The target is glutaredoxin from Haloferax: MADEQPAITLYRLQACPFCERVVRTLDEQGLAYQSRFVEPMHSDRNVVKRVSGKRSVPAIVDDNTGVTMSESANIVDYLEHTYGEGA

The starting nanobody, numbered sequentially along its chain, is: QVQLVESGGGLVQPGGSLRLSCAASGFTDYILSMGWYRQAPGKQRELVARFYFYYGTDYADSVKGRFTISGDNAKNTVYLQMNSLKPEDTAVYYCNAGEYTEHYDEPGPQYWGQGTQVTVSS

Co-folded model of the target and the binder:
Amino acid sequence: MADEQPAITLYRLQACPFCERVVRTLDEQGLAYQSRFVEPMHSDRNVVKRVSGKRSVPAIVDDNTGVTMSESANIVDYLEHTYGEGA
Amino acid sequence: QVQLVESGGGLVQPGGSLRLSCAASGFTDYILSMGWYRQAPGKQRELVARFYFYYGTDYADSVKGRFTISGDNAKNTVYLQMNSLKPEDTAVYYCNAGEYTEHYDEPGPQYWGQGTQVTVSS
């Protein structure tokens, strides 16, 4: 079945300031993405652990580039260097 | 400095009601959840109810249908409405808050209040 979902996936918690920093950058860059909300209990965050190696969020998967990374500052830098003006 | 301020404990008769509140202040990051634990003399501390801001609630089986936890996200405050109280609900009730930070791959820090006594006796 063809997958029409955006190439960028953001693993996140609701109302998390670190995650919202990444959302602002995605919005400013005009990038399509989908959010995947993780379980609030740390031990239950198995999907993001499998994908990124950590249960922390935010974590991004960019299928355009093959990049997976965690930490909001790293993700913002990545998005700005990859998609930002002058990239 | 994170501080949790509990109030609302006291002495009531069986079948009575009490409302506990707990306000959290002094965080540097994001409070993910708040809740109540209780400990009777000679017993281990047990979860009573937990409120995950934006997600939902969790209750011990022994209090389901009698206790209701709710939260005020703007005030970092939770309330525990305790109805149909029984002598076995007698315990010190402790507020707990769980913080989230992206900087560790581990459960976030937890903070505890000093406790408030609830006594149910005739």

All structures here are computed, and a model, not an experiment, decides whether a change strengthens binding, weakens it or leaves it alone.

Step 1 makes the mutation Y100F in the binder's CDR3. The starting design has no reliable placement on the target, so no contacts can be assigned to Tyr100. The mutation is predicted to be beneficial, and this design becomes the incumbent. Phe100 nestles among the target's Leu13, Cys16, Phe18 and Val57. That patch is nonpolar, so removing the tyrosine hydroxyl probably avoids burying a polar group without a partner.

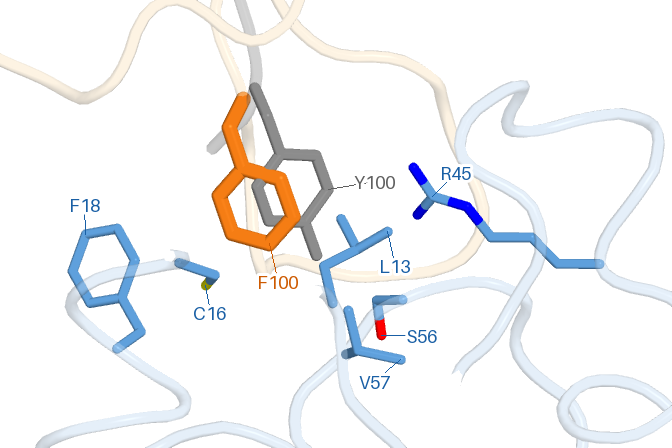
Y100F near target Leu13, Cys16, Phe18 and Val57, with the old side chain gray, the new one orange and target residues blue. Throughout, dashed lines are the polar contacts of just the one model drawn; the text counts only contacts that most of the models share.

Step 2 tries Y30I in CDR1, where Tyr30 lies against the target's Ala15, Cys16 and Pro17. The variant comes out far behind in the prediction and is dropped. The model can no longer settle on a complex. A short, branched isoleucine probably cannot cover this stretch as a flat ring does.

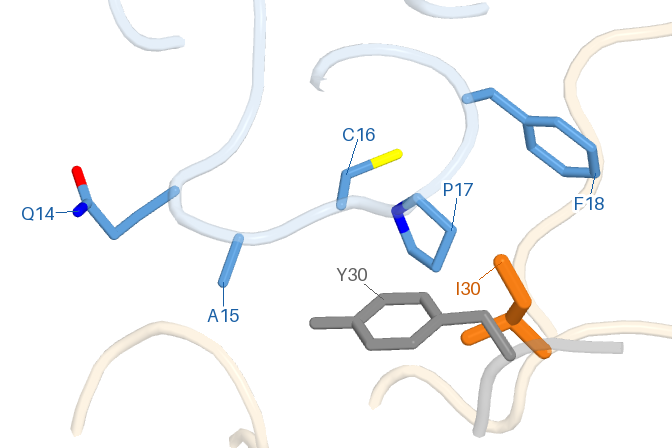
Y30I beside target Ala15, Cys16 and Pro17.

Step 3 is D105T in CDR3. Asp105 forms a salt bridge with the target's Lys49, rests against Lys54 and hydrogen-bonds to the backbone of Arg55. The mutation is predicted to be strongly deleterious, so the incumbent stays. No dependable binding mode remains, likely because neutral threonine cannot replace a carboxylate in such basic surroundings.

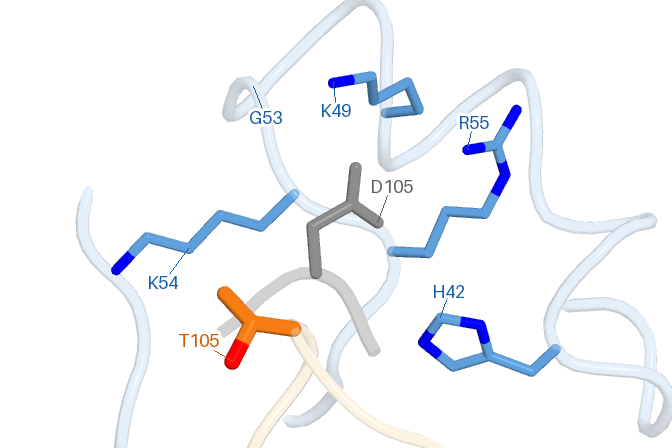
D105T with target Lys49, Lys54 and Arg55.

Step 4 returns to the binder's Tyr30, on target residues Ala15 to Pro17, with Y30W. This design is more likely to bind, by the model, and takes over as incumbent. Trp30 keeps those contacts and also reaches the target's Leu13. Taken with the isoleucine result, this suggests that the site rewards a broad aromatic face more than hydrophobicity alone.

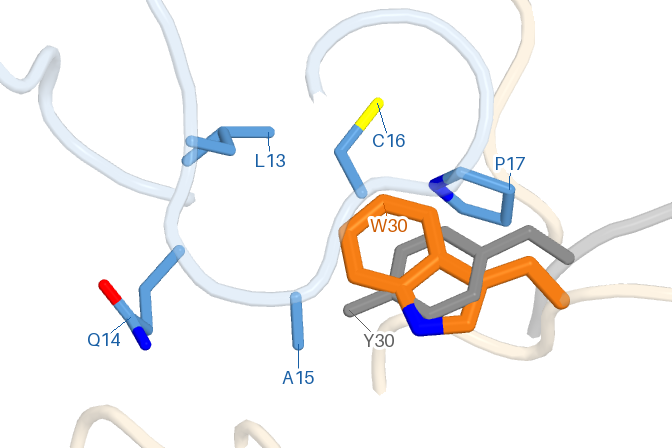
Y30W with target Leu13, Ala15, Cys16 and Pro17.

Step 5 combines Y55E in CDR2 with D105S and E106N in CDR3. Tyr55 touches the target's Leu13, Gln14 and Pro40 and hydrogen-bonds to the Gln14 backbone. Asp105 engages the target's Lys49, Lys54 and Arg55, while the backbone of Glu106 hydrogen-bonds to the target's His42. The trio falls far behind in the prediction and is discarded. Its placement on the target is uncertain. Losing the ring or the Asp105 charge could each be costly, but no single mutation can be blamed.

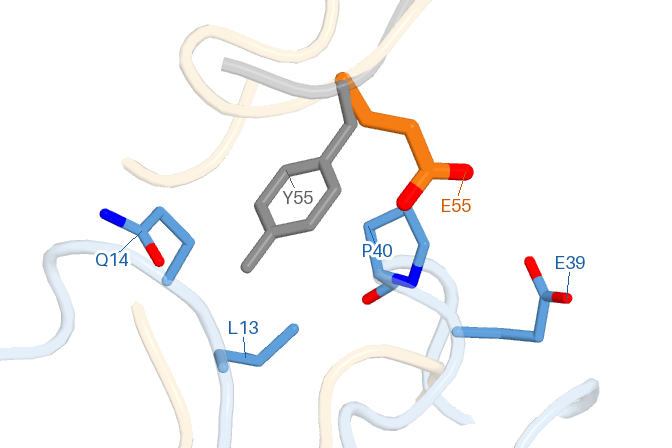
Y55E, overlaid on the incumbent's pose, near target Leu13, Gln14 and Pro40.

Step 6 repeats D105T, now with Trp30 in the binder and Asp105 still meeting the target's Lys49, Lys54 and Arg55. The variant is much less likely to bind, by the model, and is not kept. Again no clear complex forms, so the larger CDR1 ring apparently cannot compensate for the missing aspartate.

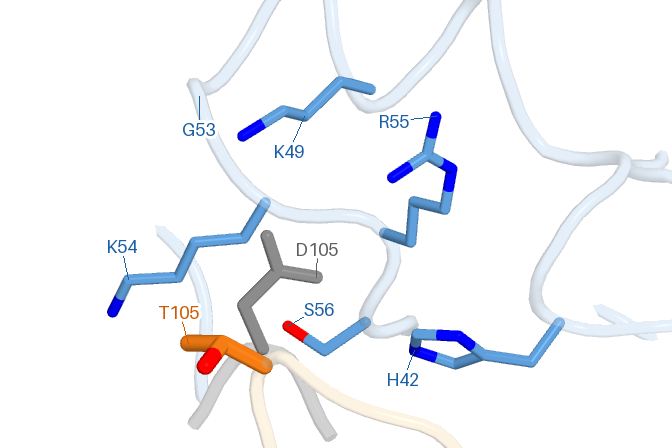
D105T among target His42, Lys49, Lys54 and Arg55.

Step 7 introduces P107V in CDR3, replacing a proline that leans on the target's His42. It is predicted to be highly deleterious and is rejected. The model finds no convincing arrangement for the pair. Valine is also small and nonpolar, so what is missing may be the proline ring and its restraint on the loop backbone.

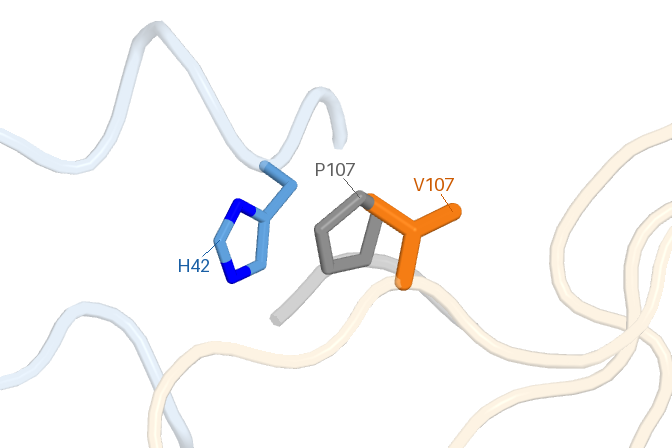
P107V next to target His42.

Step 8 tests L32V in CDR1, where Leu32 contacts the target's Pro40. The prediction puts it well behind the incumbent, which stands. The variant has no trustworthy docked structure. Valine is one carbon shorter and may fail to fill the space next to the proline.

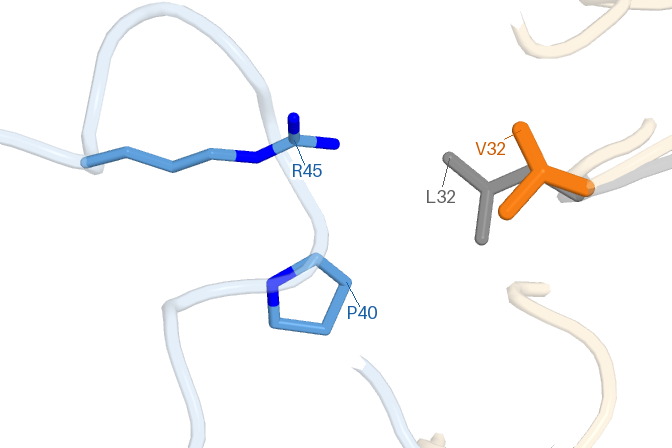
L32V near target Pro40 and Arg45.

Step 9 changes the same leucine, still against the target's Pro40, by L32I. This is predicted to be neutral, and Leu32 is retained. Ile32 preserves the Pro40 contact. Since isoleucine branches like valine but is as large as leucine, size seems to matter more here than branching.

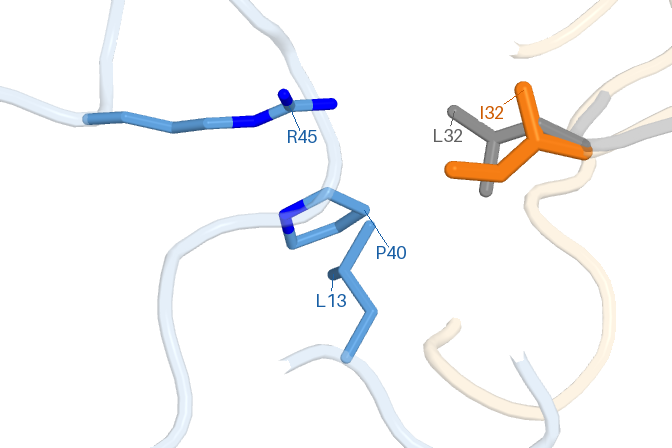
L32I with target Leu13, Pro40 and Arg45.

Step 10 is E102F in CDR3. Glu102 sits against the target's Phe18, Glu71 and Ser72, and hydrogen-bonds to both the side chain and the backbone of Ser72. By the model, the variant is far less likely to bind, and it is set aside. No well-defined complex emerges. Phenylalanine can make neither hydrogen bond, and nearness to the target's Phe18 apparently offers too little in return.

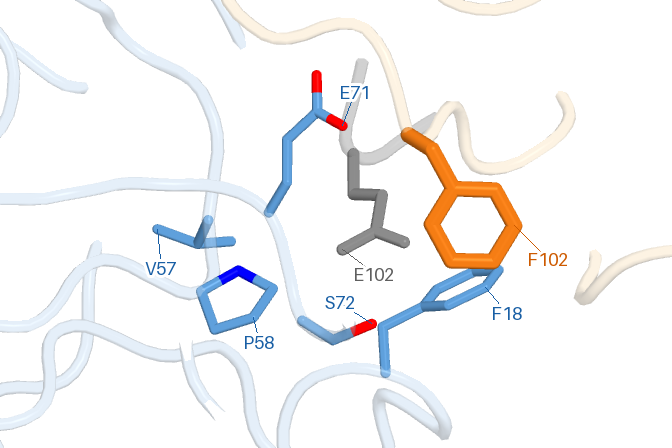
E102F, overlaid on the incumbent's pose, with target Phe18, Glu71 and Ser72.

Step 11 makes Y55R in CDR2, removing the tyrosine that contacts the target's Leu13, Gln14 and Pro40 and bonds to the Gln14 backbone. The mutation is predicted to be severely deleterious and goes no further. The binder's position becomes uncertain. A flexible, charged side chain is probably a poor substitute for a ring on this partly nonpolar surface, which would also fit the triple mutant containing Y55E.

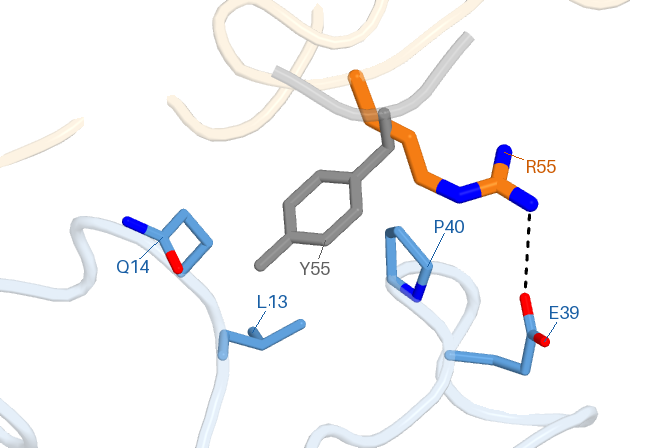
Y55R near target Leu13, Gln14 and Pro40.

Step 12 mutates the neighboring CDR2 residue with Y54S. Tyr54 rests on the target's Ala15. The variant comes out far ahead in the prediction and becomes the incumbent. Ser54 touches the target's Leu13 instead. Elsewhere, the binder's Leu32 loses Pro40, and its Tyr55 loses both Leu13 and the hydrogen bond to Gln14. These contacts do not explain the gain, though a smaller residue may let the loop settle with less crowding.

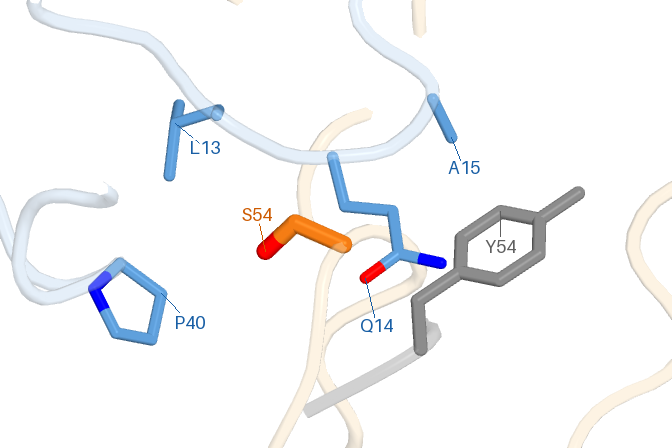
Y54S with target Leu13, Gln14 and Ala15.

Step 13 tries D105W, with Asp105 still paired to the target's Lys49 and in contact with Lys54 and Arg55. The design is much less likely to bind, by the model, and is abandoned. It cannot be placed on the target with any certainty. Like threonine and serine, tryptophan lacks the negative charge that seems to suit this site, and its bulk may add to the problem.

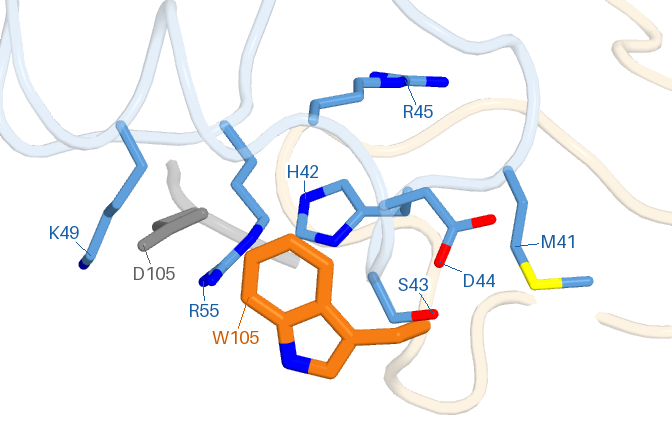
D105W, overlaid on the incumbent's pose, near target His42, Lys49 and Arg55.

Step 14 is Q110E, at a CDR3 glutamine with no consistent contact with the target. The predicted effect is neutral, leaving the incumbent unchanged. Glu110 also stays clear of the target, so its charge presumably has little to act on.

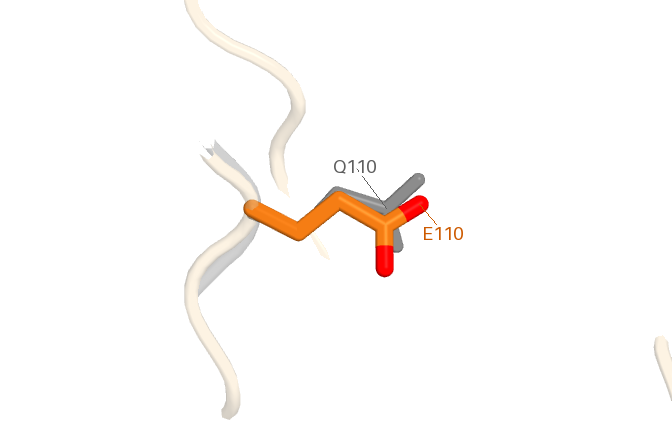
Q110E, with no target residue close enough to be drawn.

Step 15 introduces S33Y in CDR1, where Ser33 makes no lasting contact with the target. The mutation is predicted to be beneficial and is carried forward. Tyr33 reaches the target's Met41. The longer side chain likely closes a gap, and aromatic rings pair well with methionine.

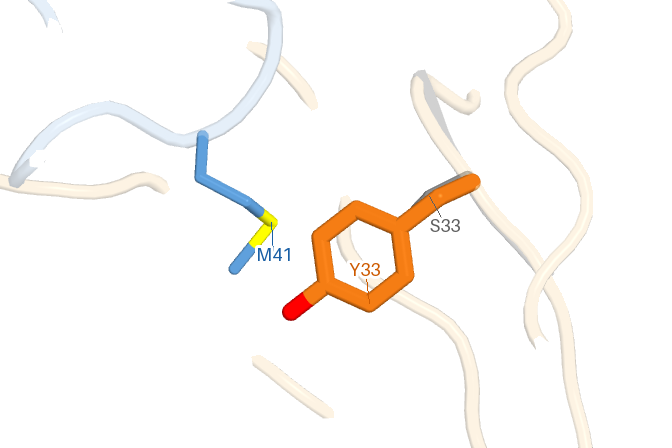
S33Y beside target Met41.

Step 16 tests D29S in CDR1, where Asp29 only grazes the target's Phe18. The variant comes out level in the prediction and is not adopted. Ser29 makes the same marginal contact, suggesting that the position contributes little.

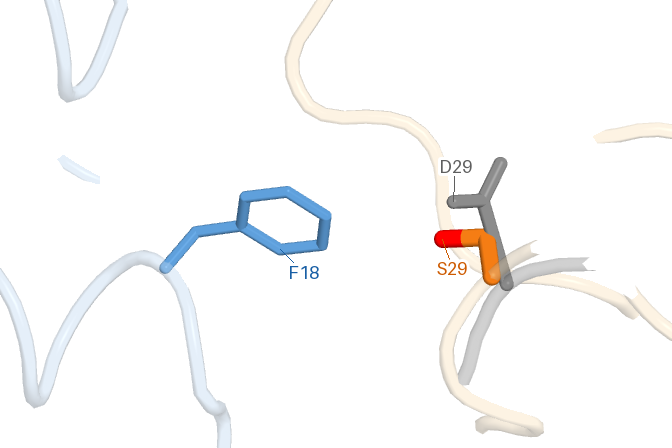
D29S near target Phe18.

Step 17 joins D29S with G98E and Y104R, both in CDR3. Asp29 brushes the target's Phe18, Gly98 has no regular target contact, and Tyr104 lightly touches the target's Ser56 and Glu71. The combination comes out ahead in the prediction, and all three mutations are kept. Ser29 still skims Phe18, Glu98 has no steady partner on the target, and Arg104 just reaches Glu71. The binder's Leu32 regains Pro40, and its Tyr55 gains contact with Gln14. The binder's Asp105 loses the Lys49 salt bridge while its backbone gains a hydrogen bond to the target's Ser56. Arginine may complement the nearby glutamate, or the loops may sit differently. D29S is neutral alone, but the gain cannot be assigned to any one mutation.

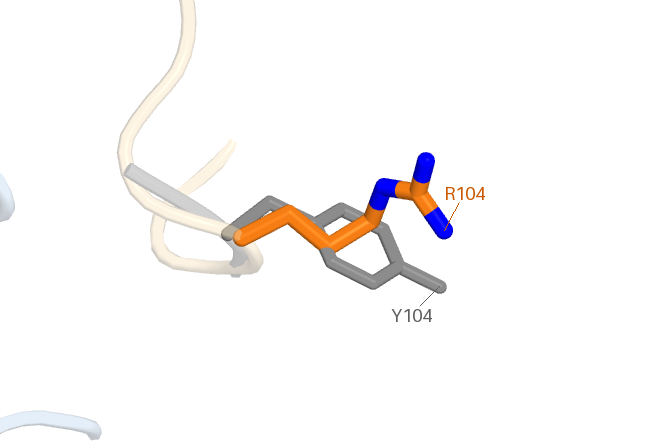
Y104R, with no target residue close enough to be drawn.

The best design overall carries D29S, Y30W, S33Y, Y54S, G98E, Y100F and Y104R. It has a confidently modelled interface and is far more likely to bind than the start, by the model.

Its sequence is: QVQLVESGGGLVQPGGSLRLSCAASGFTSWILYMGWYRQAPGKQRELVARFYFSYGTDYADSVKGRFTISGDNAKNTVYLQMNSLKPEDTAVYYCNAEEFTEHRDEPGPQYWGQGTQVTVSS

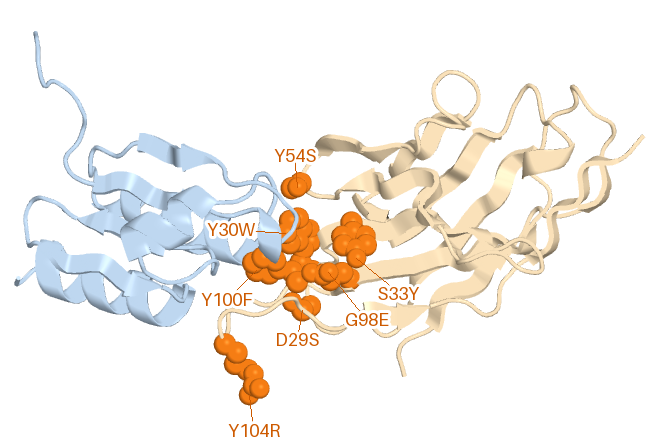
The final complex, with the target pale blue, the binder pale orange and side chains that differ from the start as orange spheres.

Against this target, the predictions favor aromatic cover for the nonpolar patch around Leu13 and Cys16, supplied by phenylalanine at binder position 100 and tryptophan at 30. At the target's Pro40 and Met41, they favor a leucine-sized residue at binder position 32 and tyrosine at 33, with the untested Arg50 and Tyr52 of the binder also making contact. In CDR2, a small residue at 54 beside a tyrosine at 55 fares best.

In CDR3, the predictions favor keeping Glu102 for its hydrogen bonds to the target's Ser72, and Pro107 against the target's His42. The binder's His103, also untested, hydrogen-bonds to the target's Glu71. Binder position 105 appears to need aspartate, which in the best design hydrogen-bonds to the target's His42, Arg55 and Ser56 even without the salt bridge. The changes to avoid are losing the ring at binder position 30, shortening 32, putting a charge at 55, and replacing the acids at 102 and 105 or the proline at 107. Binder positions 29 and 110 are indifferent to the substitutions tried.